Mutating a nanobody against a Saccharomonospora bacteriocin

The target is a bacteriocin of the lactococcin 972 family from Saccharomonospora, or possibly one domain of it.

Target sequence: MRVKKLMASAVVAGALTTGVGALSVPAFAESAQAQGDVSTMACGVRAWEPTVSGGTLTGRTGRGGCTTRTTYLWSQVKRDINNWPDRVHGENYRTYVVNAYVDARGGCGPAARHYTEGWATSGGADESGHPWRC

Starting nanobody, numbered sequentially along the chain: DVQLQASGGGSVQAGGSLRLSCVASQNNVFSYLAGWYRQVPGSQRERVALIVRGNPYYAGSVEGRFTISRDNAKNSIYLQMNNLKPEDSAVYYCRALGGFDYWGQGTQVTVSS

The predicted pose of the binder on its target:
């Protein structure tokens, strides 16, 4: 039996479920929306829930609030498969960046839960929620 | 179906050493991305060591003490853990990432003060 993925970190504080904006997840919203306000964010990695456009899954990972370079910043968009290894639908990386975004892209398969995982070799990682997609 | 089998965990006193092994059931499983992660109950799994394009990368807390290696002929990766500390106590999981995201079952490491 494969080790199932660790449950994600504590759910975003507050009852706001309409999305991850400045009101519900300040660091998340700051990384996605504003460059100038990243100074309030600790150095870290954030993964956003996958989106679908034209049959293409996109999983975005971002590194923000950092002052040092990472050799790799990596993003993967994956399908969550019960009792089976998760399928990697797409991946991408950037090299030698301080703060940046990277999008992993892949084709849709069956309708299922999908998620983004991102990490930097210098440290930091995140896993998005697992919304139903495709 | 690819399976990863981790072994080599155990109990050791602080300052001691252990060597973990992870064997894949098929060839080339560790040829792309491979690594070791650890988890203390109630905490998130954390990356300990990773091989990316032939180069190792380590968590700051283990750098200089742990060494990841790969032996493609044996379909294996290893984690040599030296100068172990009580905070290194965890279940250690190996991982191989390619078209699928494979994880081993874990091996317990317990370091007594």
């Amino acid at each position: 039996m494969r080790v199932k993925k660790l449950m994600a970190s504590a759910v975003v504080a507050g009852a706001l479920t309409t999305g991850v904006g400045a009101l519900s997840v300040p660091a998340f919203a700051e990384s996605a929306q504003a460059q100038g306000d990243v100074s309030t964010m600790a150095c870290g990695v954030r993964a956003w829930e996958p989106t679908v456009s034209g049959g293409t899954l996109t999983g975005r990972t971002g590194r923000g609030g950092c002052t040092t370079r990472t050799t790799y910043l990596w993003s993967q968009v994956k399908r969550d498969i019960n009792n089976w290894p998760d399928r990697v639908h797409g991946e991408n990386y950037r090299t030698y960046v301080v703060n940046a975004y990277v999008d992993a892209r892949g084709g849709c398969g069956p309708a299922a839960r999908h998620y983004t995982e991102g990490w930097a070799t210098s440290g930091g990682a995140d896993e998005s929620g697992h919304p139903w997609r495709c | 179906d690819v399976q990863l089998q981790a072994s080599g965990g155990g109990s050791v006193q602080a300052g001691g050493s252990l060597r973990l092994s992870c064997v894949a059931s098929q060839n080339n499983v560790f040829s792309y991305l491979a690594g070791w992660y650890r988890q203390v109950p109630g905490s998130q799994r954390e990356r300990v060591a990773l091989i990316v394009r032939g180069n190792p990368y380590y968590a700051g807390s283990v750098e200089g003490r742990f060494t990841i290696s790969r032996d493609n002929a044996k379909n294996s990766i290893y984690l040599q853990m030296n100068n172990l500390k009580p905070e290194d106590s965890a279940v250690y999981y190996c991982r191989a990432l390619g078209g699928f995201d494979y994880w081993g079952q874990g091996t317990q490491v317990t370091v007594s003060s």

The structures and binding effects here, however plausible, are computed and not measured.

What would you expect if the binder had phenylalanine in place of Gly98? Expect weaker binding, probably. This CDR3 glycine only grazes the target's Val88, and the ring finds no lasting partner. New contacts elsewhere, with the target's Trp74 and Asp86, do not compensate. The loop may need glycine's flexibility.

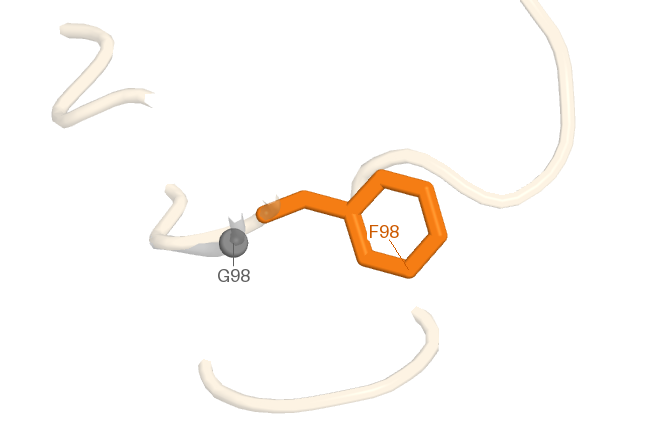
Phenylalanine in place of Gly98, with the old side chain gray, the new one orange and no target residue (blue in other close-ups) near enough to draw. Here and below, any dashes link polar atoms that lie close in one sampled model; the description keeps to bonds found in a majority of the models.

Would methionines in place of Tyr32 and Val52, with arginine in place of Tyr57, be expected to raise or lower binding? Lower it sharply, most likely. The original Tyr32 hydrogen-bonds to the target's Glu91, while Val52 and Tyr57 together cover the target's Thr71, Tyr72, Trp74, Trp119 and Thr121. This candidate has no reliable placement, and no single mutation can be blamed.

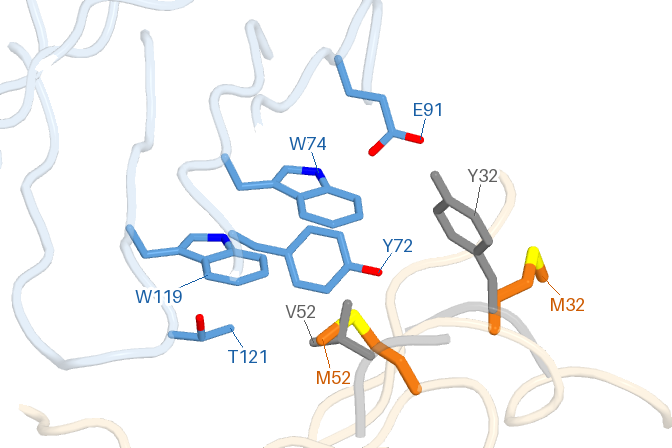
Methionines at 32 and 52, overlaid on the earlier pose, with the target's Tyr72, Trp74, Glu91 and Trp119.

True or false: tyrosine in place of Phe100 would boost predicted affinity. True, predicted affinity goes up. This CDR3 ring still rests against the target's Pro85 and Arg87 and now reaches Trp84 too, so wider coverage of that loop may explain the gain. This candidate becomes the best design so far.

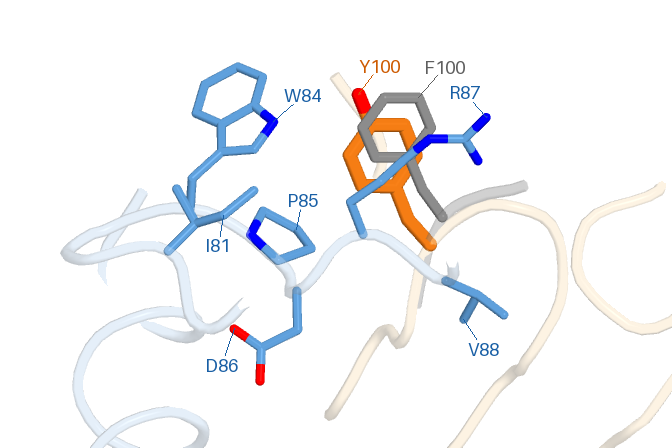
Tyrosine in place of Phe100, with the target's Trp84, Pro85 and Arg87.

What would you expect from phenylalanine in place of Leu33, tyrosine in place of Arg95 and alanine in place of Tyr102? Expect much weaker binding. The mutations disturb Leu33's contacts with the target's Trp74 and Trp119, Arg95's salt bridge to the target's Glu117, and Tyr102's contact with the target's Pro85. No dependable complex emerges, and their effects cannot be separated.

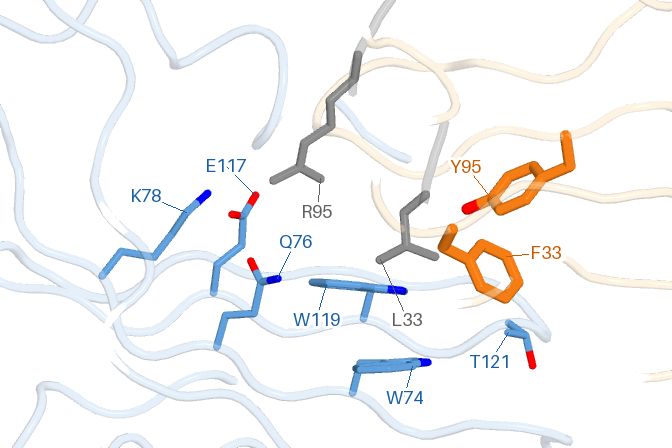
Phenylalanine at 33 and tyrosine at 95, with the target's Trp74, Glu117 and Trp119.

Relative to the best design so far, would leucine in place of Tyr32 be expected to raise or lower binding? Lower it, most likely. The CDR1 tyrosine touches the target's Trp74 and hydrogen-bonds to its Glu91. Leucine, shorter and with no hydrogen-bond donor in its side chain, merely brushes the glutamate.

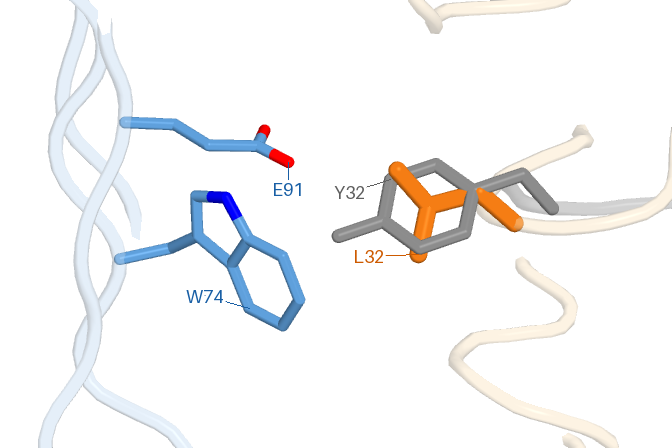
Leucine in place of Tyr32, with the target's Trp74 and Glu91.

True or false: isoleucine in place of Tyr57 would boost predicted affinity. False; predicted affinity falls steeply. Isoleucine at this CDR2 position keeps the target's Tyr72 and Thr121 but loses Thr71, and the binder's Val52 parts from the target's Trp119. Despite new contacts elsewhere, a branched chain seems a poor substitute for a flat ring.

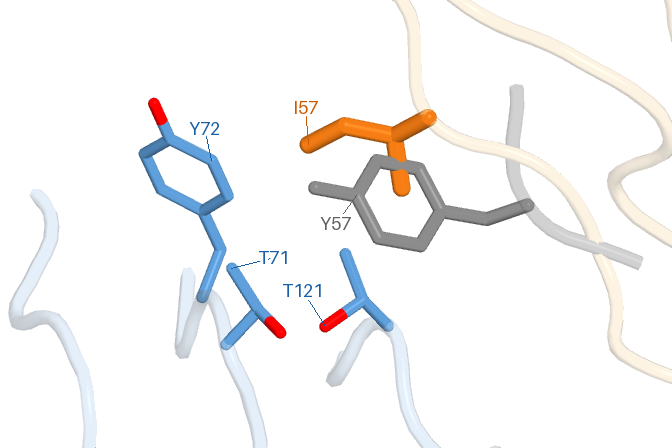
Isoleucine in place of Tyr57, with the target's Thr71, Tyr72 and Thr121.

What would you expect from leucine in place of Asp101? Expect far weaker binding. This CDR3 aspartate forms a salt bridge with the target's Lys78 and a backbone hydrogen bond with its Asp86. Leucine cannot pair with a charge, which may be why the candidate finds no convincing position.

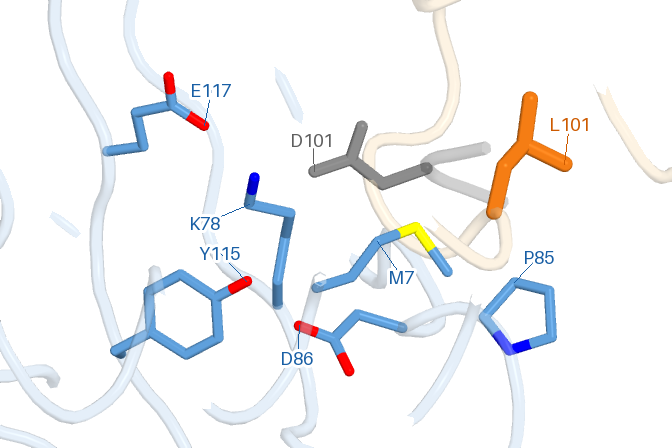
Leucine in place of Asp101, overlaid on the earlier pose, with the target's Lys78, Asp86 and Glu117.

Would arginine in place of Asp101 be expected to raise or lower binding? Lower it greatly, most likely. The aspartate lies near the target's like-charged Glu117, so reversing the charge might seem helpful. But arginine also gives up the salt bridge to the target's Lys78 and could repel that lysine. Again the complex cannot be modelled with confidence.

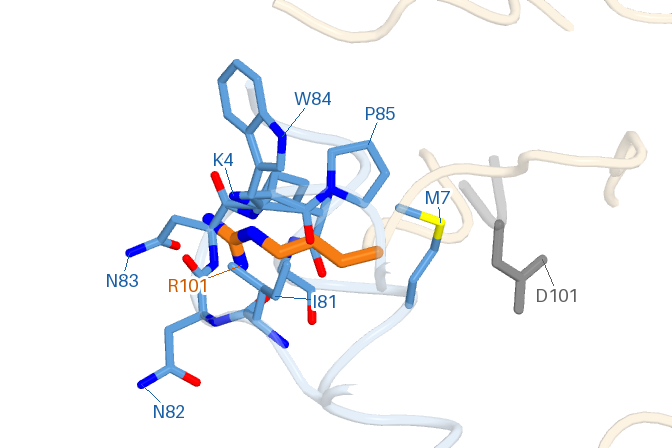
Arginine in place of Asp101, overlaid on the earlier pose, with the target's Ile81, Trp84 and Pro85.

True or false: isoleucine in place of Tyr32 would boost predicted affinity. False; predicted affinity goes down. The contacts with the target's Trp74 and Glu91 vanish, and the binder's neighboring Leu33 also loses touch with that tryptophan. As with leucine, a short nonpolar chain appears ill suited to the glutamate.

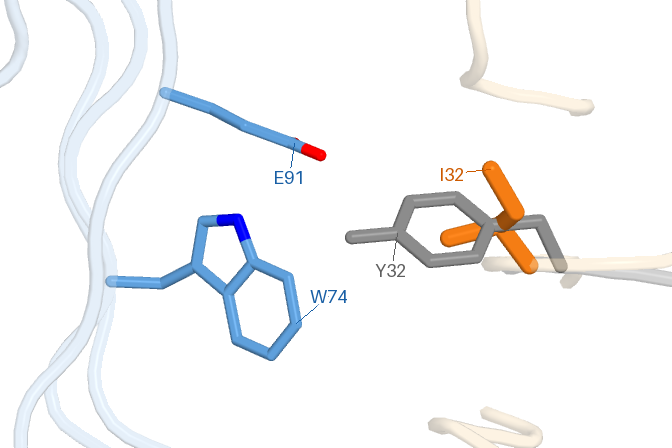
Isoleucine in place of Tyr32, with the target's Trp74 and Glu91.

What would you expect from glutamate in place of Gly99? Expect roughly unchanged binding. This CDR3 position keeps its backbone hydrogen bond with the target's Val88, though it loses the one to Arg87. The new acid forms no salt bridge, and the glycine stays.

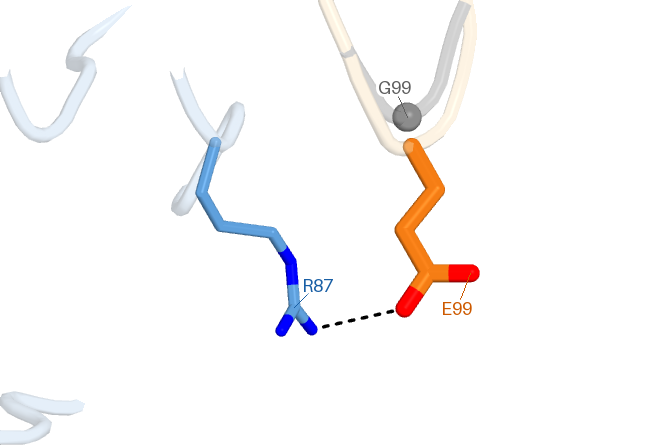
Glutamate in place of Gly99, with the target's Arg87.

Would isoleucine in place of Leu33 be expected to raise or lower binding? Raise it, most likely. Both side chains nestle against the target's Trp74 and Trp119, so the contacts do not explain the gain, though isoleucine's shape may fit more snugly. The mutation joins Tyr100 in the best design so far.

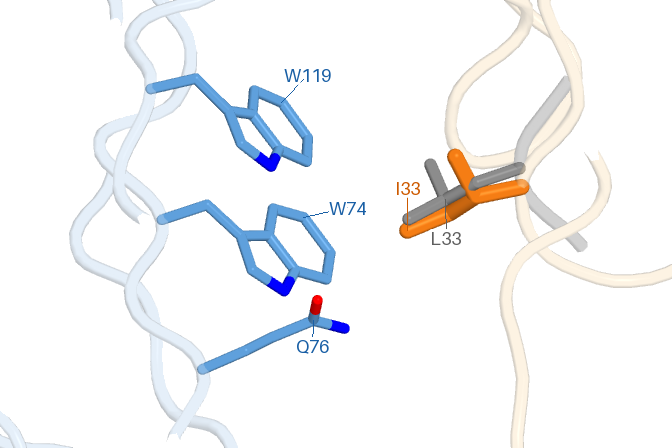
Isoleucine in place of Leu33, with the target's Trp74, Gln76 and Trp119.

True or false: tryptophan in place of Tyr32, methionine in place of Arg53 and asparagine in place of Arg95 would boost predicted affinity. False; predicted affinity drops a long way. Trp32 preserves the hydrogen bond to the target's Glu91 and touches its Trp74. Met53 stays against the target's Tyr72 but loses the hydrogen bond to its Tyr93. Asn95 gives up the salt bridge to the target's Glu117, and the binder shifts. That lost bridge is a plausible cause, though it is not tested alone.

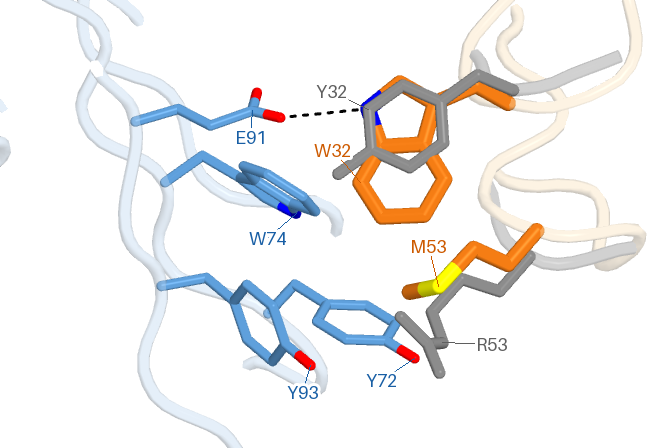
Tryptophan at 32 and methionine at 53, with the target's Tyr72, Trp74, Glu91 and Tyr93.

What would you expect from arginine in place of Tyr32, phenylalanine in place of Arg53 and isoleucine in place of Leu97? Expect stronger binding, probably. Arg32 turns the hydrogen bond with the target's Glu91 into a salt bridge. Phe53, in CDR2, trades a hydrogen bond for a seat among the target's aromatic Tyr72, Trp74 and Tyr93. Ile97 touches the target's Gln76, as leucine does. The first two look well matched to their surroundings, but credit belongs to the set, and all three enter the best design so far.

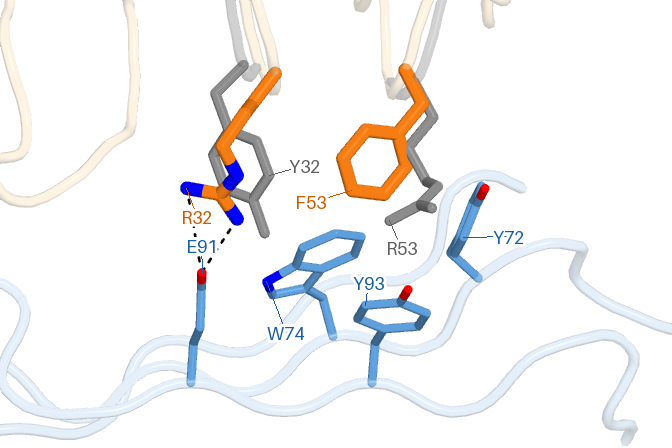
Arginine at 32 and phenylalanine at 53, with the target's Tyr72, Trp74, Glu91 and Tyr93.

Would glutamine in place of Leu50, glutamate in place of Arg95 and asparagine in place of Tyr100 be expected to raise or lower binding? Lower it severely, most likely. The candidate removes a nonpolar partner of the target's Trp119, puts an acid where the target's Glu117 had a positive partner, and takes the ring from the target's Trp84 loop. Any of these could contribute to its lack of a trustworthy fit.

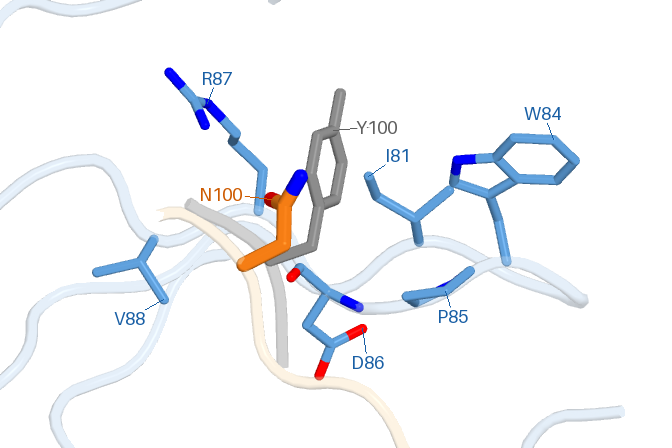
Asparagine in place of Tyr100, overlaid on the earlier pose, with the target's Trp84, Pro85 and Arg87.

True or false: phenylalanine in place of Ile33 would boost predicted affinity. False; predicted affinity declines. Isoleucine touches both Trp74 and Trp119 of the target, whereas phenylalanine keeps only Trp119. The ring is perhaps too bulky to settle against both.

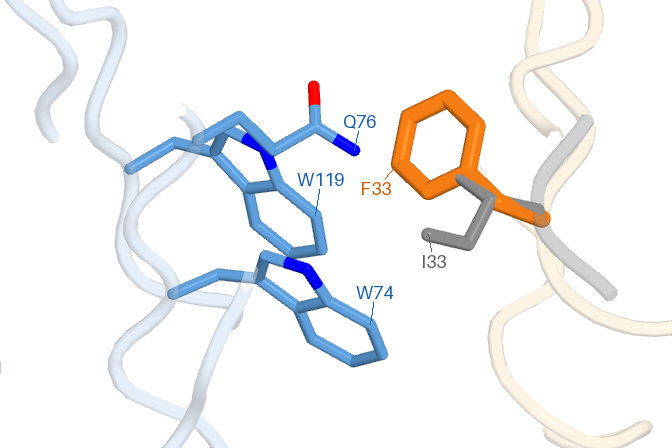
Phenylalanine in place of Ile33, with the target's Trp74, Gln76 and Trp119.

What would you expect from leucine in place of Asp101, this time in the updated design? Expect much weaker binding. Leucine keeps the backbone bond with the target's Asp86 and touches its Lys78 and Val88, but the salt bridge is gone. The binder shifts, and its framework Arg47 leaves the target's Ala120 for Glu117 and Trp119. These new contacts apparently cannot replace the original charge pair.

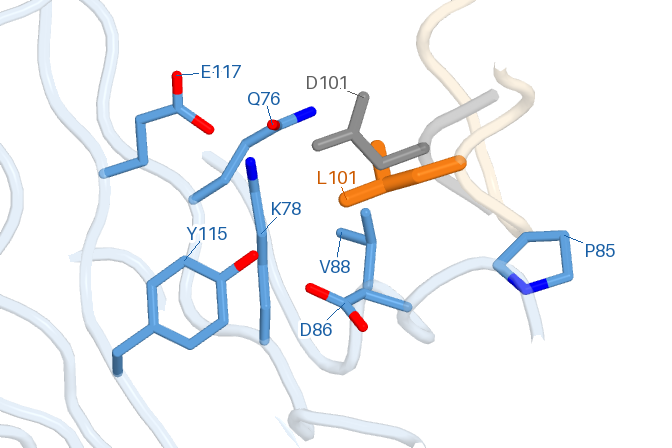
Leucine in place of Asp101, with the target's Lys78, Asp86 and Val88.

Would serine in place of Ile33 be expected to raise or lower binding? Lower it a great deal, most likely. Small, polar serine loses the target's Trp74 and scarcely reaches its Trp119, presumably leaving both rings poorly covered.

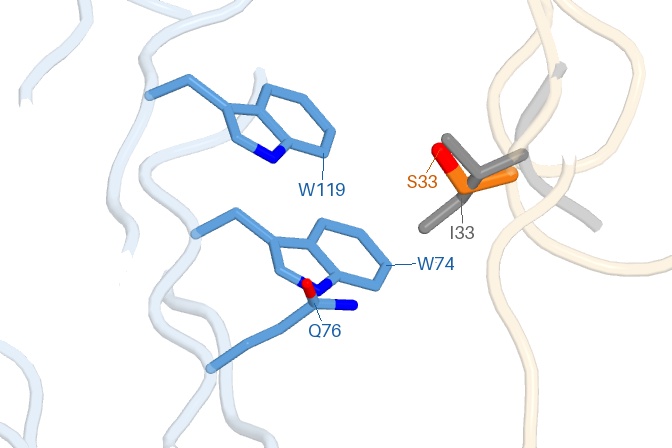
Serine in place of Ile33, with the target's Trp74, Gln76 and Trp119.

True or false: glycine in place of Asn28, phenylalanine in place of Tyr57 and aspartate in place of Gly99 would boost predicted affinity. False; predicted affinity stays about level. Position 28 has no stable contact either way. Phe57 retains the target's Thr71, Tyr72 and Thr121, suggesting that the ring matters more than the hydroxyl. Asp99 keeps its backbone bonds and adds a salt bridge to the target's Arg87, yet the set brings no net gain and is not kept.

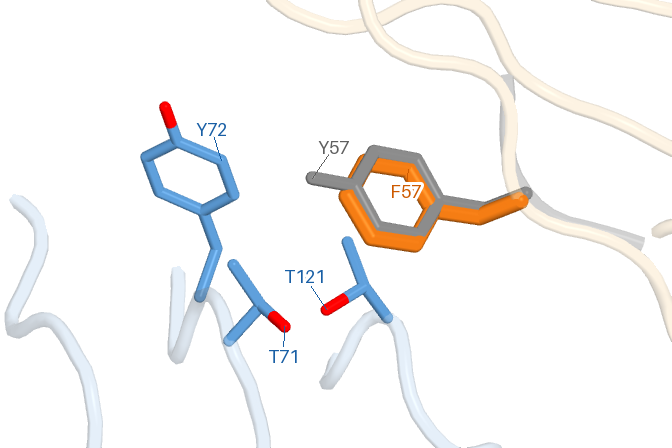
Phenylalanine in place of Tyr57, with the target's Thr71, Tyr72 and Thr121.

The best design overall carries Arg32, Ile33, Phe53, Ile97 and Tyr100. It has a confidently modelled interface and is predicted to bind far better than the starting nanobody.

Final sequence: DVQLQASGGGSVQAGGSLRLSCVASQNNVFSRIAGWYRQVPGSQRERVALIVFGNPYYAGSVEGRFTISRDNAKNSIYLQMNNLKPEDSAVYYCRAIGGYDYWGQGTQVTVSS

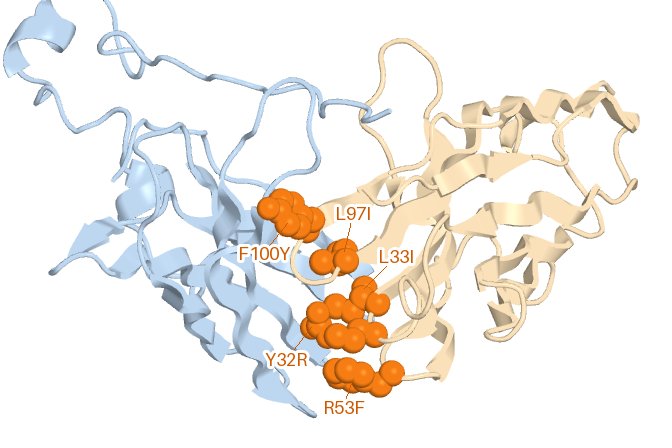
The final complex, with the target pale blue, the binder pale orange and the mutated side chains as orange spheres.

The predictions favor a binder that covers the target's aromatic strands with well-fitted nonpolar side chains. Against the target's Trp74 and Trp119, binder position 33 does best with isoleucine, alongside Leu50 and Val52. Rings suit binder positions 53 and 57, beside the target's Tyr72, and tyrosine suits position 100, on the target's loop from Trp84 to Arg87.

They also favor three charge pairs: binder Asp101 with target Lys78, binder Arg95 with target Glu117, and binder Arg32 with target Glu91. The first has the clearest support, since the two arginines are only exchanged or introduced alongside other mutations. The modelled results argue against leucine or arginine at binder position 101, short nonpolar chains at 32, serine or phenylalanine at 33, isoleucine at 57 and phenylalanine at 98. Binder position 99, which binds through its backbone, tolerates an acid without evident benefit.